Scientist: A tryptophan sits in a loop of the bacterial chaperone modulatory protein CbpM, beside helices bearing several glutamates. What does a nanobody need to bind there?

The target is: MANVTVTFTITEFCLHTGISEEELNEIVGLGVVEPREIQETTWVFDDHAAIVVQRAVRLRHELALDWPGIAVALTLMDDIAHLKQENRLLRQRLSRFVAHP

The starting nanobody is: QVQLQESGGGLVQAGGSLRLSCAASGFTFSINRMGWYRQAPGKEREFVAAILGSGFTSYADSVKGRFTISRDNAKNTVYLQMNSLKPEDTAVYYCAALFPRDGTLEAYWGQGTQVTVSS

Predicted structure:
């Protein structure tokens, strides 16, 4: 089977993720999710965006945070992931110059 | 009530620069998508640039590298810095706020500001 890219309109995305259009406007504005193209008169989202929002909805319920709180949490989690990756790469480079017992 | 007021248009020679401003009120500016559109005489209104509340930007191919959209959430103002202006940039420039409504993006427009680029 060939891979099929699933896309969602605003209506389909809201139904699929369980958020309202007002919530969608807020979480796009907060940077939780991006539409594929922003110069159009509508937004289209892919299945990755749906996965991100579904996780964000679950996290919001579990943590009892508002959307701004969730946006900050997700940003910090992304920063941590990037810093961990940088740390791994720097340790690899340093290990080439350090004799180790 | 959404209100958008553009300013900063004018007459400028080719190669020159202008900075457009759009003061906004009546909605939560910091999270809302803002954009600039333009309409030349006898042509349809066309997209120029957009900025999301997140700071993510997009530009029409015809203005990339020359125009910069930005926002100042403390002043509820969106800007369009236009550099290396060309006669084909001559148009009325409109500020827009777009909202998801009924499965699409509904636009509210300012009254527009004239930009004229002389050769």
């Amino acid at each position: 089977m060939a891979n099929v890219t699933v896309t969602f309109t605003i209506t389909e995305f809201c139904l699929h993720t369980g958020i309202s259009e007002e919530e969608l406007n807020e979480i796009v504005g907060l940077g939780v999710v991006e539409p594929r193209e922003i110069q159009e008169t509508t937004w289209v989202f892919d299945d990755h965006a749906a996965i991100v929002v579904q996780r964000a909805v679950r996290l919001r319920h579990e943590l009892a945070l508002d959307w701004p709180g969730i946006a900050v949490a997700l940003t910090l989690m992304d920063d941590i992931a990037h810093l961990k990756q940088e740390n791994r790469l720097l340790r690899q480079r340093l290990s080439r110059f350090v004799a180790h017992p | 009530q959404v209100q958008l007021q553009e300013s900063g248009g004018g007459l400028v020679q080719a190669g020159g620069s202008l900075r457009l401003s759009c003061a906004a009120s009546g909605f939560t500016f910091s999270i809302n998508r803002m954009g600039w559109y333009r309409q030349a005489p006898g042509k349809e209104r066309e997209f120029v640039a957009a900025i999301l509340g997140s700071g993510f930007t997009s530009y029409a191919d015809s203005v990339k590298g020359r125009f910069t959209i930005s926002r100042d959430n403390a002043k509820n103002t969106v800007y369009l810095q236009m550099n290396s202006l060309k006669p084909e940039d001559t148009a009325v420039y409109y500020c827009a706020a777009l909202f998801p409504r009924d499965g699409t993006l509904e636009a509210y427009w300012g009254q527009g500001t004239q930009v004229t680029v002389s050769s």

Colleague: Every structure and outcome here is a computed prediction, with no binding measurements behind it. Substitutions are always in the binder, each applied to the best design so far.

Scientist: Is D102G/G103R an improvement over the start?

Colleague: Yes, a predicted improvement, and both carry forward. In CDR3, the backbones of D102 and G103 each hydrogen-bond to target E21. Afterward, G102's backbone reaches both target T11 and E21, while R103 only grazes the surface. Removing a negative charge near a glutamate may help, though the two substitutions aren't separated.

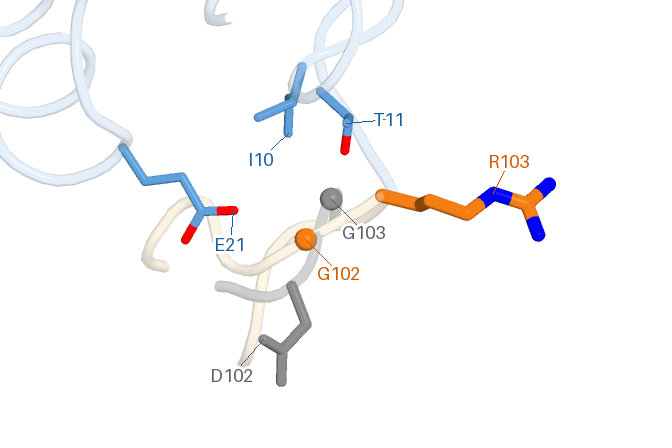
D102G/G103R near target I10, T11 and E21, with old side chains gray, new ones orange and target residues blue. Here and below, any dashes link polar atoms that lie close in one sampled model; only those that persist from model to model count as bonds in the text.

Scientist: True or false: F56K/P100N/G102T makes it a weaker binder.

Colleague: True, it is predicted to be far weaker. Beforehand, binder F56 rests against target E34, and P100 against target I10, N25 and W43. The variant has no reliable placement, so its contacts can't identify a culprit.

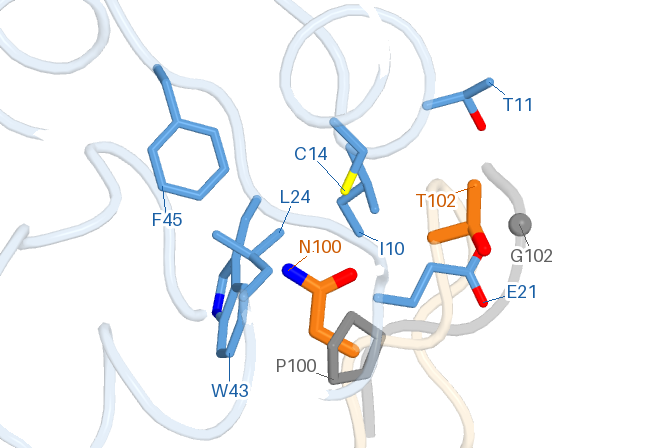
P100N/G102T, overlaid on the earlier pose, near target I10, T11, E21 and W43.

Scientist: Would R33W/L105Q leave binding unaffected?

Colleague: No, predicted binding drops sharply. Binder R33 has only glancing contacts, but L105 nestles against target T41 and W43 and pairs backbones with T41. Polar glutamine may suit that spot poorly, though no dependable pose emerges and the bulky new tryptophan could also matter.

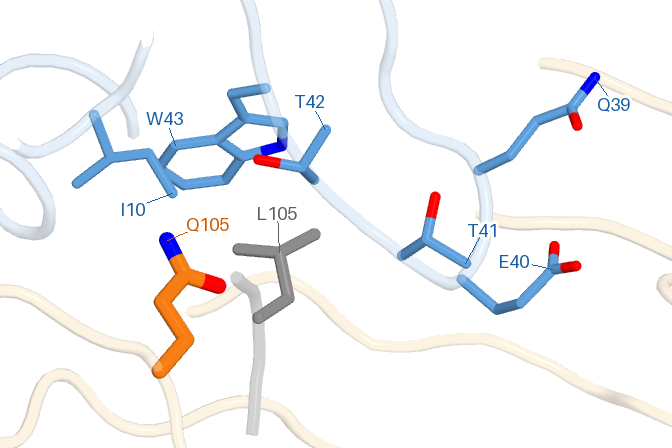
L105Q, overlaid on the earlier pose, near target I10, T41 and W43.

Scientist: Label G102S as gain, loss or neutral.

Colleague: A large predicted loss, with no trustworthy pose. Glycine's backbone bonds to target T11 and E21 may require a loop shape that even serine disfavors.

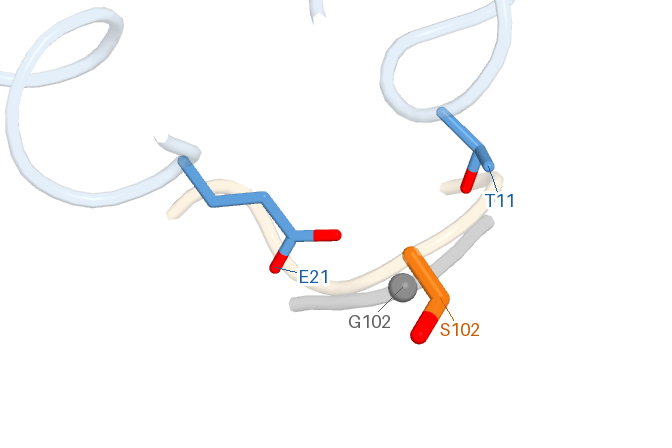
G102S beside target T11 and E21.

Scientist: Is P100L an upgrade?

Colleague: No, a steep computed downgrade, leaving the placement uncertain. Proline lies against target I10, N25 and W43. Leucine is also hydrophobic, so the ring's compact shape or its restraint on the backbone probably matters.

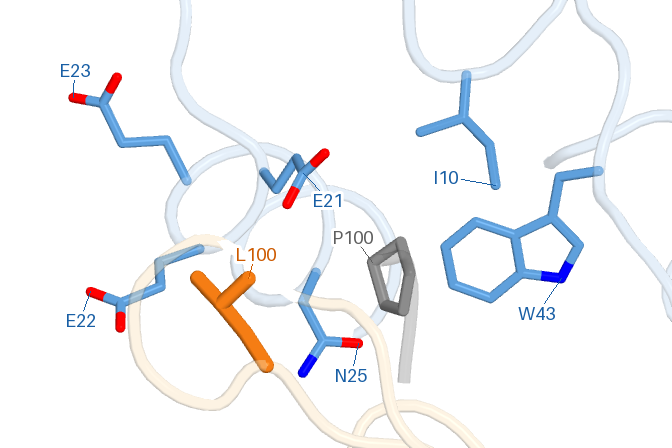
P100L, overlaid on the earlier pose, near target I10, N25 and W43.

Scientist: I only have budget for variants that improve binding. Does G53H qualify?

Colleague: It doesn't; expected binding falls a long way. Binder G53, in CDR2, just brushes target G29. There may be no room for a ring, but the variant's pose is too uncertain to show that.

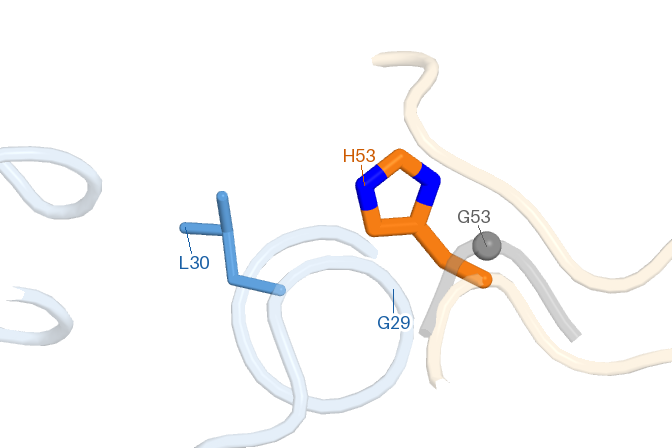
G53H beside target G29 and L30.

Scientist: Does I31T/R33T/G53S improve on the best design so far?

Colleague: No, it's a big predicted step backward, with no settled pose. Binder I31, in CDR1, leans on target E26 and G29, and threonine offers less nonpolar surface. Shortening R33 or replacing G53 could contribute too.

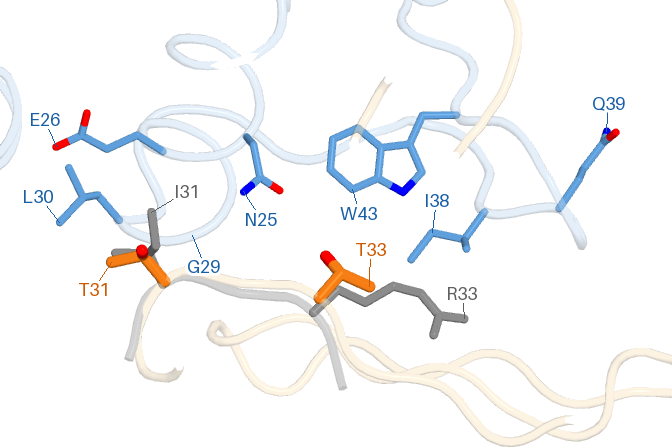
I31T/R33T near target E26, G29, I38 and W43.

Scientist: True or false: F56S weakens binding.

Colleague: False, predicted binding strengthens, and F56S is kept. Phenylalanine presses against target E34, whereas serine hydrogen-bonds to it. A hydroxyl plausibly suits that acidic residue better than an aromatic ring does. Elsewhere, binder L105 gains contact with target E37, and binder I31 loses target G29.

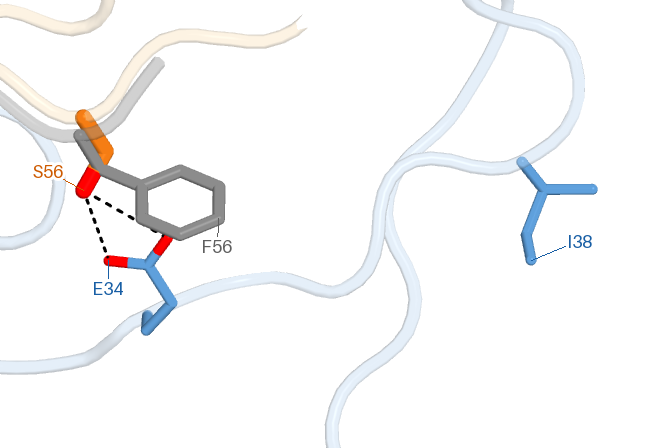
F56S beside target E34 and I38.

Scientist: Is it true that N32K/G53V/G102S would leave binding unchanged?

Colleague: No, modelled binding plunges, and no clear pose remains. The design replaces binder N32, which hydrogen-bonds to target N25, along with two glycines. G102S is damaging alone in the earlier background, so the lysine needn't be responsible.

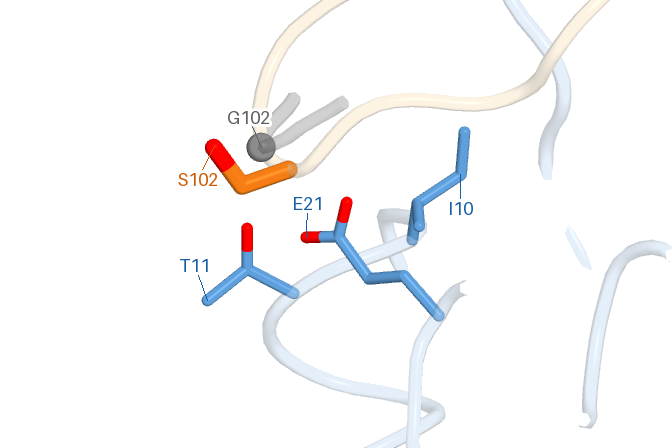
G102S near target I10, T11 and E21.

Scientist: Gain, loss or neutral for L98A/R101Y/R103K?

Colleague: A heavy predicted loss. Binder L98 and R101 only skim target E40 and E21, respectively, and R103 bonds to target T42 through its backbone. The variant can't be placed reliably, and those contacts don't explain such a fall.

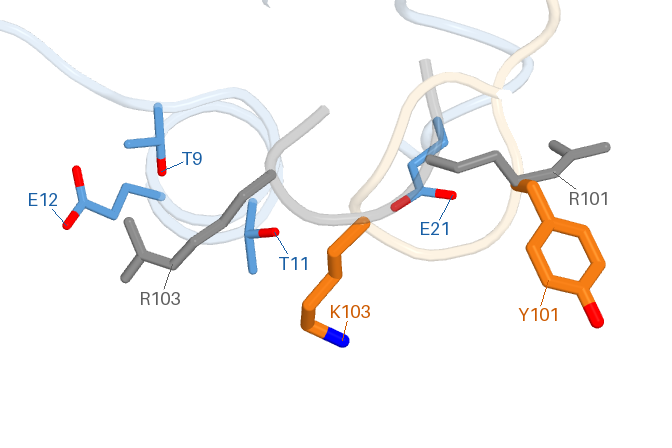
R101Y/R103K, overlaid on the earlier pose, near target T11, E12 and E21.

Scientist: Is L52Y/S54Y/G102M an upgrade?

Colleague: No, a major predicted downgrade, without a credible pose. Binder L52 sits against target P35, S54 pairs backbones with target G29, and G102 bonds to target T11 and E21. All three replacements are larger, so crowding is plausible.

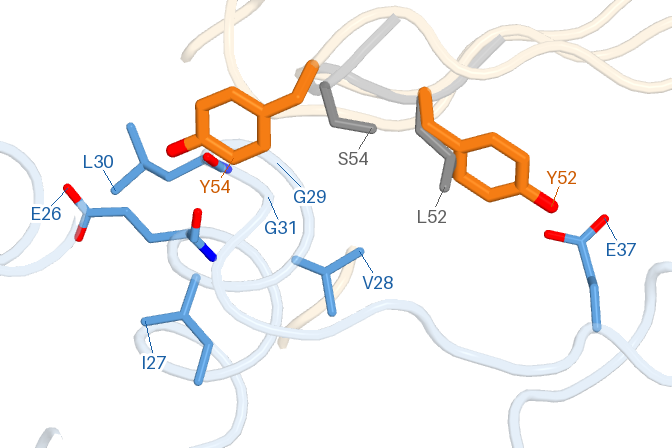
L52Y/S54Y, overlaid on the earlier pose, near target V28, G29 and L30.

Scientist: Does S54M earn a place in my budget?

Colleague: It doesn't; predicted binding goes down. Methionine keeps the backbone bond to target G29 and adds packing against target L30, while binder I31 regains target G29. The contacts don't explain the decline, a reminder that touching more needn't mean a better design.

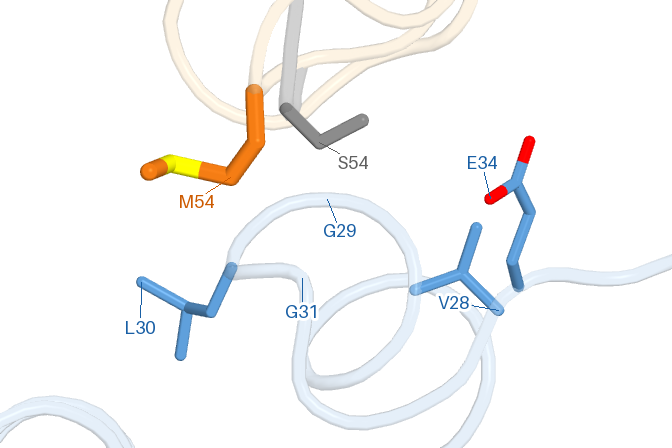
S54M near target G29, L30 and E34.

Scientist: Is L98F/R103G/E106A an improvement?

Colleague: Yes, a predicted improvement, and all three carry forward. Where L98 grazes target E40, F98 rests on target T41. Position 103 returns to glycine, trading a backbone bond to target T42 for one to target E21. Position 106 has no steady contact either way. Binder R33 exchanges a salt bridge with target E37 for bonds to the backbone of target I38 and Q39, while binder N32 loses its bond to target N25. No single substitution can take the credit.

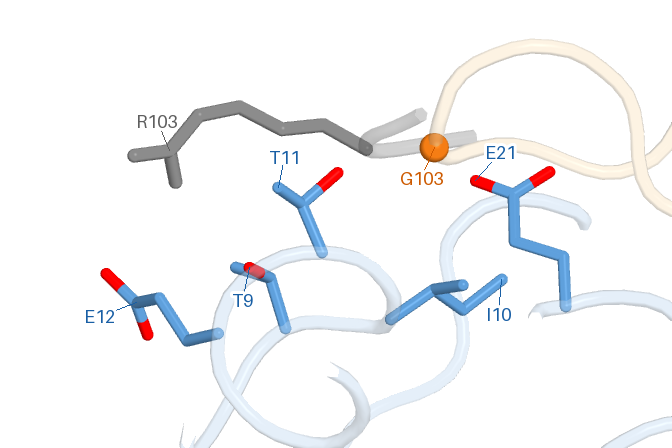
R103G near target I10, T11 and E21.

Scientist: True or false: S54G/P100L gives a weaker binder.

Colleague: True, much weaker in the prediction, with no convincing pose. Glycine could in principle keep S54's backbone bond to target G29. Losing P100, now against target E21 and N25, is the likelier cause, given how P100L fares alone.

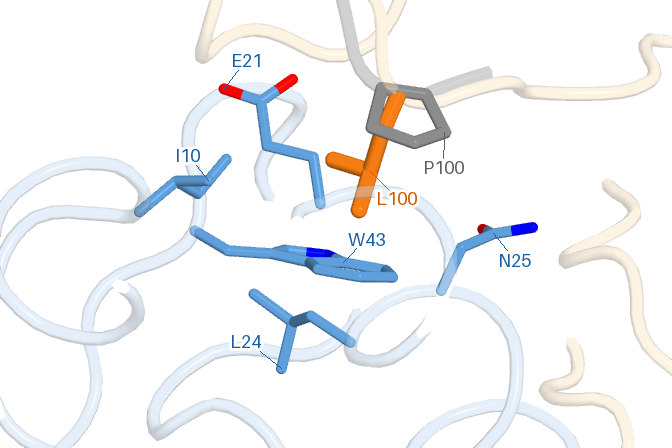
P100L near target I10, E21, N25 and W43.

Scientist: Would binding be unaffected by R33T/G53N/S58G?

Colleague: No, it is expected to drop steeply, and the placement is unresolved. Binder R33 bonds to the backbone of target I38, Q39 and E40, probably beyond threonine's reach. Binder S58 touches target I38 and hydrogen-bonds to target Q39. Losing either side chain, or replacing G53, could hurt.

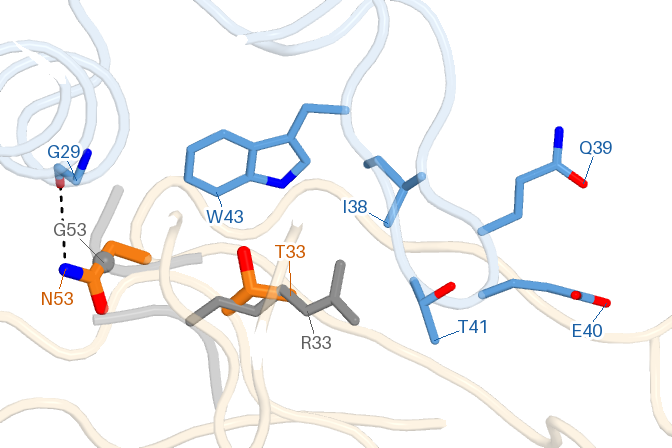
R33T/G53N near target G29, I38, Q39 and E40.

Scientist: How would you label G53F/T57D?

Colleague: A large computed loss. F53 packs against target G29, which glycine only brushes, while D57 loses threonine's faint touch on target I38. The pose shifts: binder I31 leaves target E26, and binder R33 swaps its bonds to target I38 and Q39 for a salt bridge with target E37. The ring may displace the binder, though the added charge could contribute.

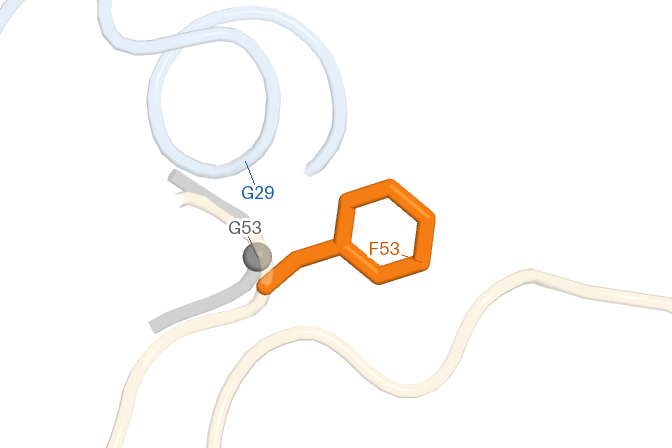
G53F beside target G29.

Scientist: Is G102Y an upgrade on the best design so far?

Colleague: No, a severe predicted downgrade. The backbone bond to target E21 survives, and binder N32 regains target N25, but binder R33 again moves from target I38 and Q39 to E37. The local contact doesn't explain the loss; tyrosine may alter how the loop seats the binder.

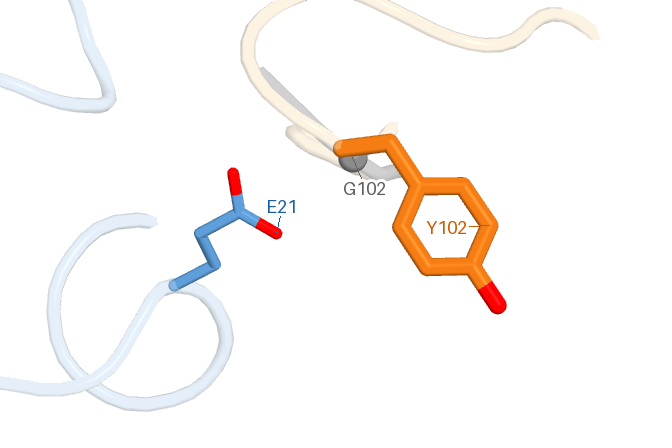
G102Y beside target E21.

Scientist: Which design comes out best overall?

Colleague: The one carrying F56S/L98F/D102G/E106A, predicted to bind far better than the start and with a confidently modelled interface.

Its sequence is: QVQLQESGGGLVQAGGSLRLSCAASGFTFSINRMGWYRQAPGKEREFVAAILGSGSTSYADSVKGRFTISRDNAKNTVYLQMNSLKPEDTAVYYCAAFFPRGGTLAAYWGQGTQVTVSS

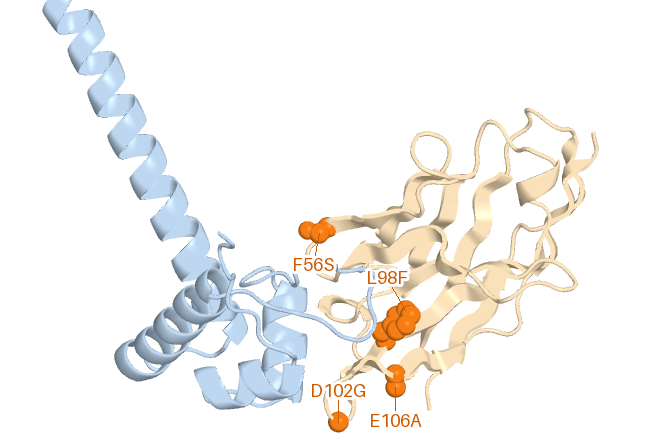
The final complex, with the target pale blue, the binder pale orange and side chains that differ from the start as orange spheres.

Scientist: So what does this target want from a binder?

Colleague: The predictions favor a CDR3 that offers its backbone to target E21 through glycines at 102 and 103, with the evidence strongest at 102. They favor proline at 100 against target E21 and N25, and hydrophobic side chains by the target's loop: F98 on T41, and L105 on T41 and W43.

Elsewhere, the favored design uses the long R33 to reach the backbone of target I38 through E40, and small hydroxyls at 56 and 58 to bond with target E34 and Q39. Nonpolar I31 meets target E26, and L52 lies among target V28, E34, I38 and W43. Support for binder positions 31, 33, 52, 58, 98 and 105 rests only on contacts and combined substitutions.

The predictions argue against any side chain tried at binder position 53 or 102, against replacing P100, and against bulk at 54 or 56, where serine does better.